User: The target is a conserved conjugative plasmid protein from Sulfolobus acidocaldarius: MSRLVIEMSIRHKELSEIEQRVLRFLLKNDGTALSDIIEKTRSSPNSVTSALRELIEVGLVEERREEVFPRRRFLYLTGKGKVVAKKLDEIYSLLEN

The starting antibody Fv is: VH: EVQLVESGGGLVQPGGSLRLSCAASGFTFSNIYLDWVRQAPGKGLEWVADVNFDSDNAIYNQRFKGRFTLSVDRSKNTLYLQMNSLRAEDTAVYYCARSTGFSAAFDYWGQGTLVTVSS VL: DIQMTQSPSSLSASVGDRVTITCKASQDIITELAWYQQKPGKAPKLLIYSAFILQTGVPSRFSGSGSGTDFTLTISSLQPEDFATYYCQQDDMDPYTFGQGTKVEIK

The two are predicted to dock like this:
Amino acid sequence: MSRLVIEMSIRHKELSEIEQRVLRFLLKNDGTALSDIIEKTRSSPNSVTSALRELIEVGLVEERREEVFPRRRFLYLTGKGKVVAKKLDEIYSLLEN
Amino acid sequence: EVQLVESGGGLVQPGGSLRLSCAASGFTFSNIYLDWVRQAPGKGLEWVADVNFDSDNAIYNQRFKGRFTLSVDRSKNTLYLQMNSLRAEDTAVYYCARSTGFSAAFDYWGQGTLVTVSS
Amino acid sequence: DIQMTQSPSSLSASVGDRVTITCKASQDIITELAWYQQKPGKAPKLLIYSAFILQTGVPSRFSGSGSGTDFTLTISSLQPEDFATYYCQQDDMDPYTFGQGTKVEIK
């Protein structure tokens, strides 16, 4: 039994469409500013902000500030986040012809 | 419970020095910033400086460059603000505040310590 | 530095009124904005972060909206304990900066 199947049988959390898009974007563009995520996912600032808050809450994404001026904040996948994002990519690859 | 307790304020003459302390407790120091924010009497809020407890990186509002220095005593969970070459315009209540990596908003504040710089 | 301009600088209102305070940033800060309440002799208290997310323990009559450069704090039904000064603060980049404040007074 795969770890994904076990998690699905236990979890109540579902990832929203925008949360999935953000995870898949970060898989290919780890360490990206909030503005780039909004632009590339073609989503509203508030929907991306809400998605990121949820993804950080569940431990799939983390935010880090730069160490030098202007200390912009960037979003990264965690180790768990990379695993989930790869599984999502596999699923969406199967859905394409 | 999160607690931030400032101390070390008082009356000092122009050109003098003062060291403020912020004793912190009730949270882990992973991905946490401690900040100094000041408020002159009857005026608004002004960010002074912070330190990232994960990286030991301290960043200052450039208008205080060379006069104010942060330091940390991790054995006491205490942040210090060393203020040198004080001027009358530095008269303010100095608050210690906490932020996290997700938001640089200050979710906990101490009650502040008053610094008065006058002849 | 990013300048934060609040309006109005003060307002008078009655208990039960809907109160709206605005904050304008001198450049696009996306959703990186916080709102604080401060009562005389007390430290500021965080109300809203990320423009619209309510801080734990803050009453639901407080709400935030906006993105980009224009932001609004709304108190849907003003209560006696809400007479205070309100500040916005950008947390997009250092130096972190605050608006000049909006004093909400009893009419």

Where do they meet?

Advisor: The site spans target helices bearing Thr49, Arg53 and Ile56, strands bearing Glu63, Arg65 and Arg73, and a loop from Glu67 to Arg72. All structures and binding outcomes here are computed, not measured. Numbering is sequential along each chain; binder residues are marked VH or VL, and unmarked ones are the target's.

User: With VL Ser50Thr, does the binder hold on more firmly?

Advisor: No, far less firmly, by prediction. The serine only grazes Thr49, and threonine yields no reliable pose. Perhaps there is no room for a branched side chain.

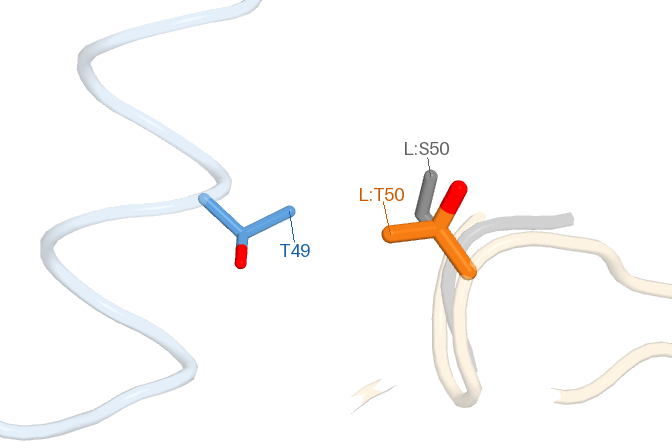
VL Ser50Thr beside Thr49, with the old side chain gray, the new orange and target residues blue. Only one of the repeated predictions is pictured each time, with dashes for its possible hydrogen bonds; the text counts only contacts that most of the models share.

User: Does VH Gly101Arg with VL Ser50Thr loosen its grip?

Advisor: Yes, the predicted grip loosens greatly. The glycine skims Glu63 and Arg73; the variant has no dependable pose. VL Ser50Thr does that alone, so this reveals little about arginine.

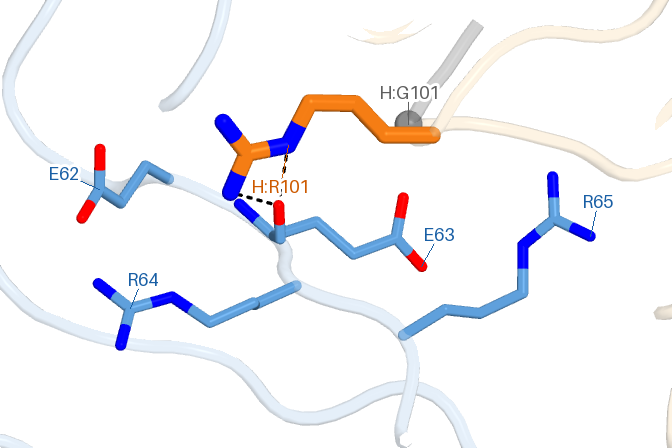
VH Gly101Arg near Glu62, Glu63, Arg64 and Arg65.

User: What happens with VL Thr31Met and VL Phe52Lys?

Advisor: Predicted binding stays about level. Methionine gives up threonine's hydrogen bond to Thr49, and lysine loses the ring's packing against Asn46 and Thr49. The pose shifts, and new contacts from VH Tyr33 to Glu63 and Arg73 may compensate.

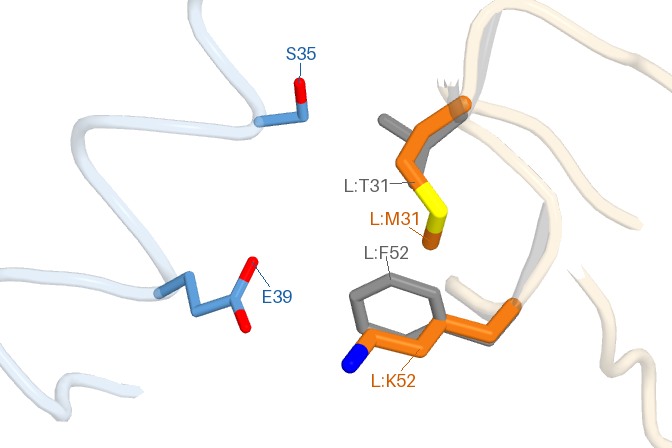
VL Thr31Met and VL Phe52Lys near Ser35 and Glu39, with the old binder overlaid on the new pose.

User: Does VL Phe52Leu gain or lose affinity?

Advisor: It gains predicted affinity and becomes the working design. Leucine still rests against Asn46 and Thr49, while VL Tyr49 gains packing with Arg53. A smaller hydrophobic group may fit this helix more comfortably.

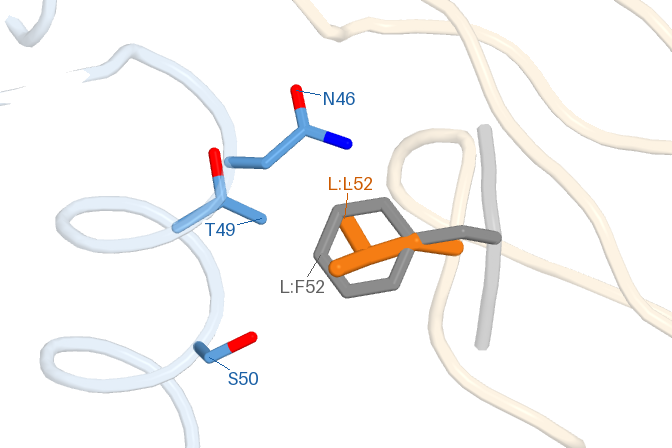
VL Phe52Leu beside Asn46, Thr49 and Ser50.

User: Do VH Asn57Leu and VH Phe102Lys give a firmer hold?

Advisor: No, the modelled hold is much weaker. Leucine cannot make asparagine's hydrogen bonds to Glu67. Lysine keeps the ring's contacts with Ile56 and Glu63 but brings charge beside a hydrophobic residue. Either could be responsible.

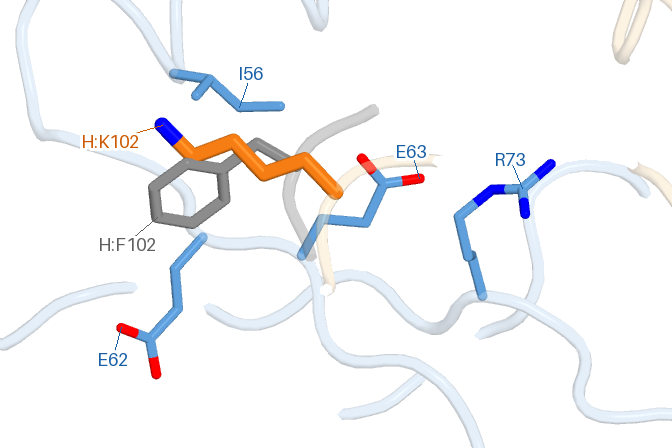
VH Phe102Lys near Ile56, Glu62, Glu63 and Arg73.

User: Would VH Phe102Val with VL Ser50Val lose grip?

Advisor: Yes, a great deal, in the prediction. VH Val102 hardly reaches Ile56, where the ring was packed, and VH Asn57 loses its bonds to Glu67. VL Val50 makes only glancing contacts and is branched like threonine, so both changes are suspect.

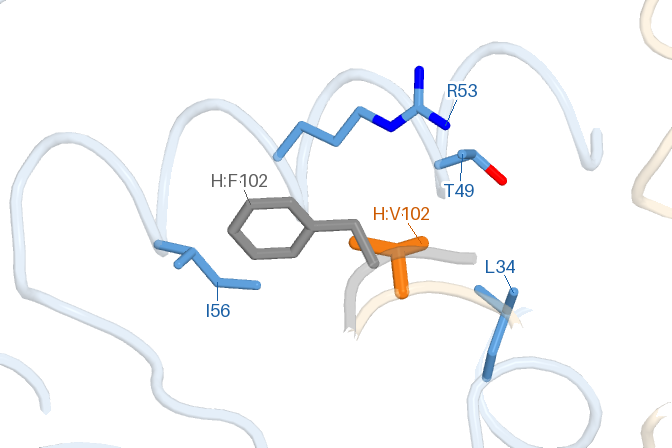
VH Phe102Val near Leu34, Thr49, Arg53 and Ile56, with the old binder overlaid on the new pose.

User: Suppose I introduce VH Ile59Asp. What happens?

Advisor: Predicted binding drops sharply. Aspartate keeps isoleucine's packing with Arg71 and adds a salt bridge, but hydrogen bonds to Glu67, Arg65 and Arg53 disappear elsewhere. Another negative charge near Glu67 and VH Asp50 may unsettle the interface.

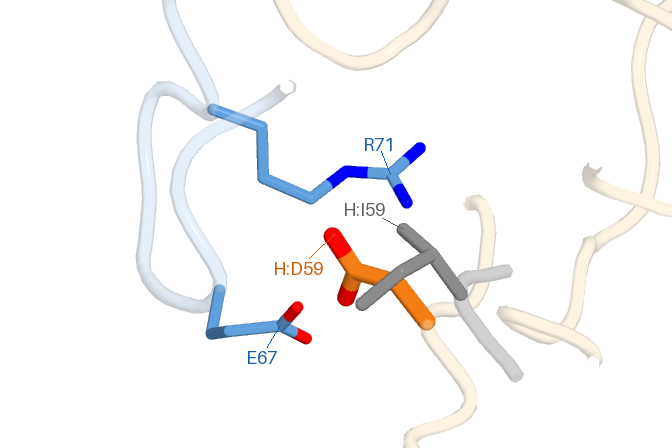
VH Ile59Asp beside Glu67 and Arg71.

User: Is affinity gained or lost with VH Phe102Trp and VL Met93Leu?

Advisor: It is gained, by prediction, and both enter the working design. Tryptophan keeps the Ile56 contact but drops Glu63. Leucine extends methionine's packing from Pro70 to Arg72. A closer fit to the loop is plausible, though neither change is tested alone.

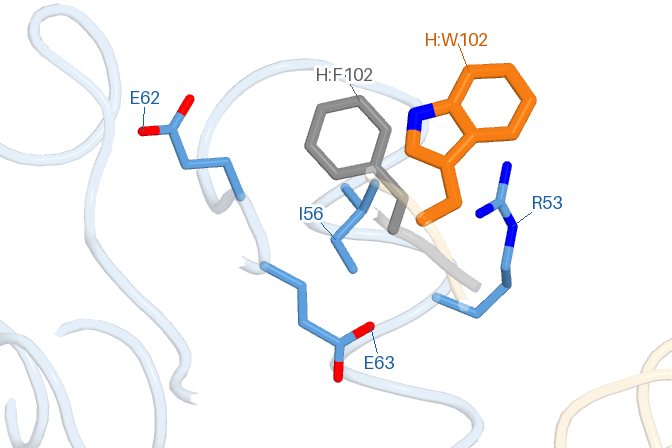
VH Phe102Trp near Arg53, Ile56, Glu62 and Glu63.

User: Does VH Ser103Asn make the hold firmer?

Advisor: No, it is predicted to be about as firm. Light contact with Glu63 and Arg65 becomes hydrogen bonding, but through the binder's backbone, which needs no particular side chain. The serine stays.

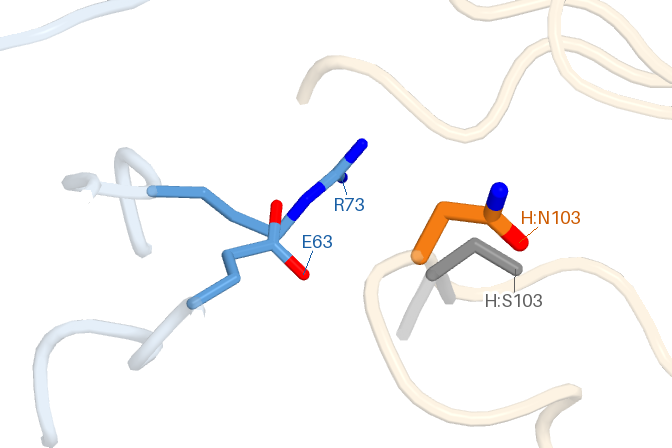
VH Ser103Asn near Glu63 and Arg73.

User: Does VH Ile59Ser loosen the grip?

Advisor: No, the computed grip is much the same, and isoleucine remains. Serine still lies against Arg71 and adds a hydrogen bond. That suggests aspartate's problem is charge rather than lost bulk.

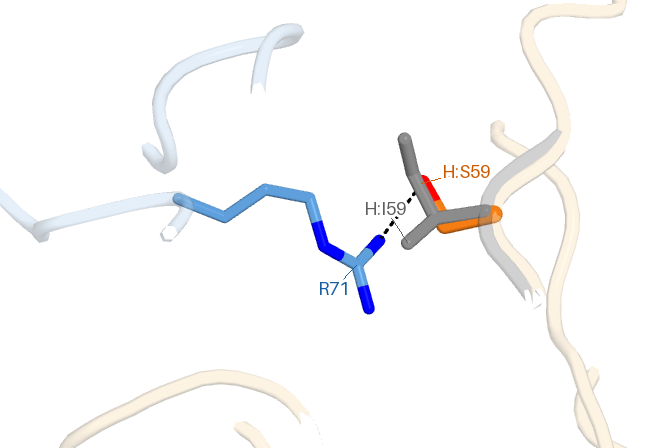
VH Ile59Ser beside Arg71, with the old binder overlaid on the new pose.

User: What do VH Trp102Phe and VL Asp94Thr do to binding?

Advisor: Predicted binding increases, and both are carried forward. The restored phenylalanine packs against Arg53 as well as Ile56. Threonine exchanges aspartate's salt bridge with Arg71 for two hydrogen bonds to the Pro70 backbone, while VH Asn57 gains bonds to Arg71. Neutral partners may suit this loop, but the credit cannot be divided.

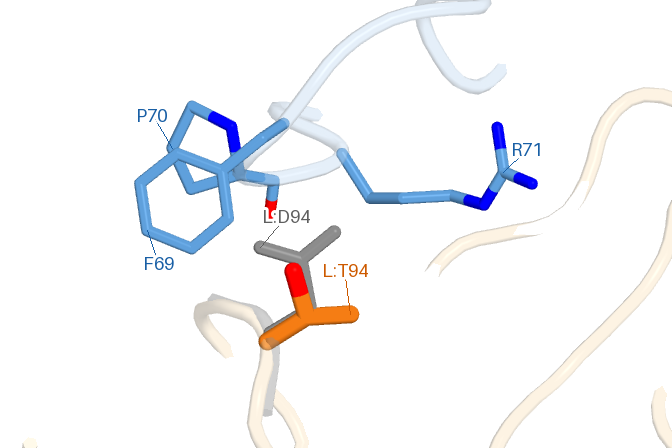
VL Asp94Thr beside Phe69, Pro70 and Arg71.

User: Does VL Asp92Leu gain or lose affinity?

Advisor: Neither; predicted affinity is essentially unchanged. Both side chains merely brush Arg71 and Arg73, so this charge seems dispensable. The working design stands.

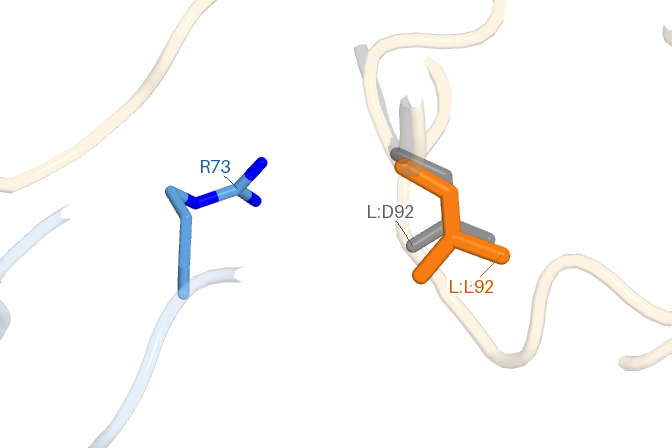
VL Asp92Leu near Arg73.

User: Is the hold firmer with VH Ser99Thr and VH Gly101Arg?

Advisor: No, the modelled hold is similar, and neither is kept. Threonine preserves the hydrogen bond to Arg65. Arginine, unlike glycine, reaches Glu57 for a salt bridge and bonds to the Ile56 backbone. Losses elsewhere, including VH Ser103's bond to Glu63, may cancel those gains.

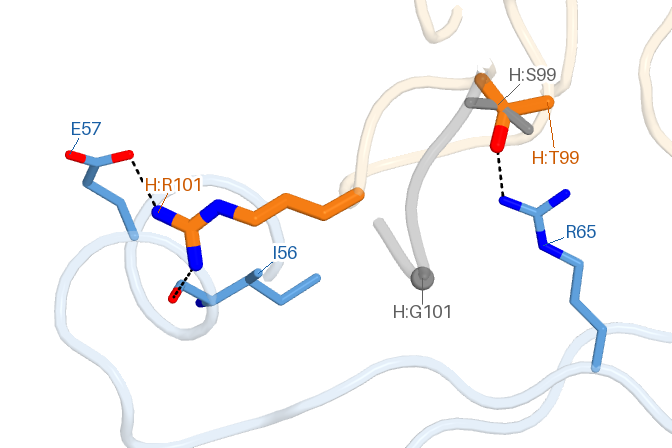
VH Ser99Thr and VH Gly101Arg near Ile56, Glu57 and Arg65, with the old binder overlaid on the new pose.

User: Would VL Asp91Leu with VL Asp92Asn lose grip?

Advisor: Yes, the predicted grip loosens. VL Leu91 keeps the backbone bond to Arg73, and VL Asn92 remains peripheral, so the contacts don't explain it. Removing two negative charges near arginines might.

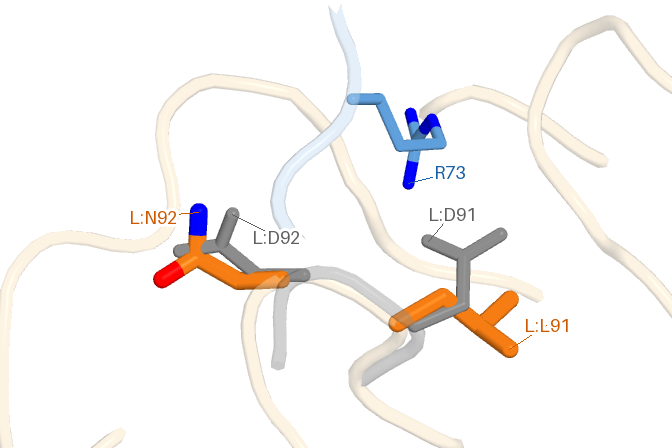
VL Asp91Leu and VL Asp92Asn near Arg73.

User: What if I introduce VH Asp50Ser and VH Ser103Asp?

Advisor: Predicted binding falls steeply, with no trustworthy pose. The first removes a salt bridge partner of Arg71; the second puts an acid where the backbone bonds to Glu63, inviting repulsion. Their effects cannot be separated.

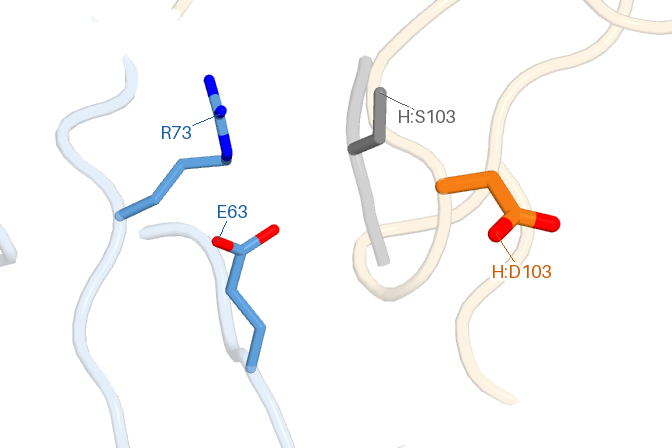
VH Ser103Asp near Glu63 and Arg73, with the variant overlaid on the earlier pose.

User: Do VH Gly101Tyr and VL Thr94Met gain or lose affinity?

Advisor: They lose predicted affinity. Tyrosine packs against Glu62, where glycine only skimmed Glu63. Methionine adds packing with Phe69 and Pro70 but lacks threonine's hydroxyl, leaving one hydrogen bond to Pro70. That loss may matter, as may tyrosine's bulk.

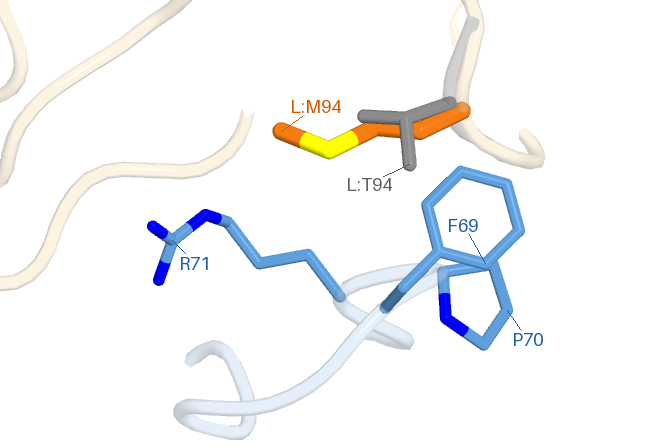
VL Thr94Met beside Phe69, Pro70 and Arg71.

User: Which design comes out best?

Advisor: The one carrying VL Phe52Leu, VL Met93Leu and VL Asp94Thr. It has a confidently modelled interface and is predicted to bind far better than the start.

Its sequence is: VH: EVQLVESGGGLVQPGGSLRLSCAASGFTFSNIYLDWVRQAPGKGLEWVADVNFDSDNAIYNQRFKGRFTLSVDRSKNTLYLQMNSLRAEDTAVYYCARSTGFSAAFDYWGQGTLVTVSS VL: DIQMTQSPSSLSASVGDRVTITCKASQDIITELAWYQQKPGKAPKLLIYSALILQTGVPSRFSGSGSGTDFTLTISSLQPEDFATYYCQQDDLTPYTFGQGTKVEIK

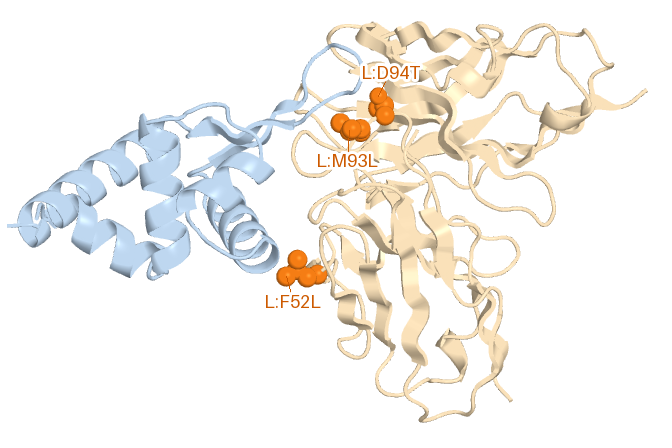
The final complex, with the target pale blue, the binder pale orange and side chains differing from the start as orange spheres.

User: So what does this target want from a binder?

Advisor: On the helices, the predictions favor hydrophobic packing: leucine at VL 52 against Asn46 and Thr49, and an aromatic ring at VH 102 against Ile56. On the loop, they favor leucine at VL 93 and hydrogen bonding from VL Thr94 and VH Asn57, although that evidence comes from paired changes. The best design also retains salt bridges from VH Asp50 to Arg71 and from VL Glu32 to Arg73.

The predictions argue against branching at VL 50 and an acid at VH 59, and more tentatively against an acid at VH 103 or removing both VL Asp91 and VL Asp92. Even on this arginine-rich surface, an extra salt bridge does not ensure better predicted binding.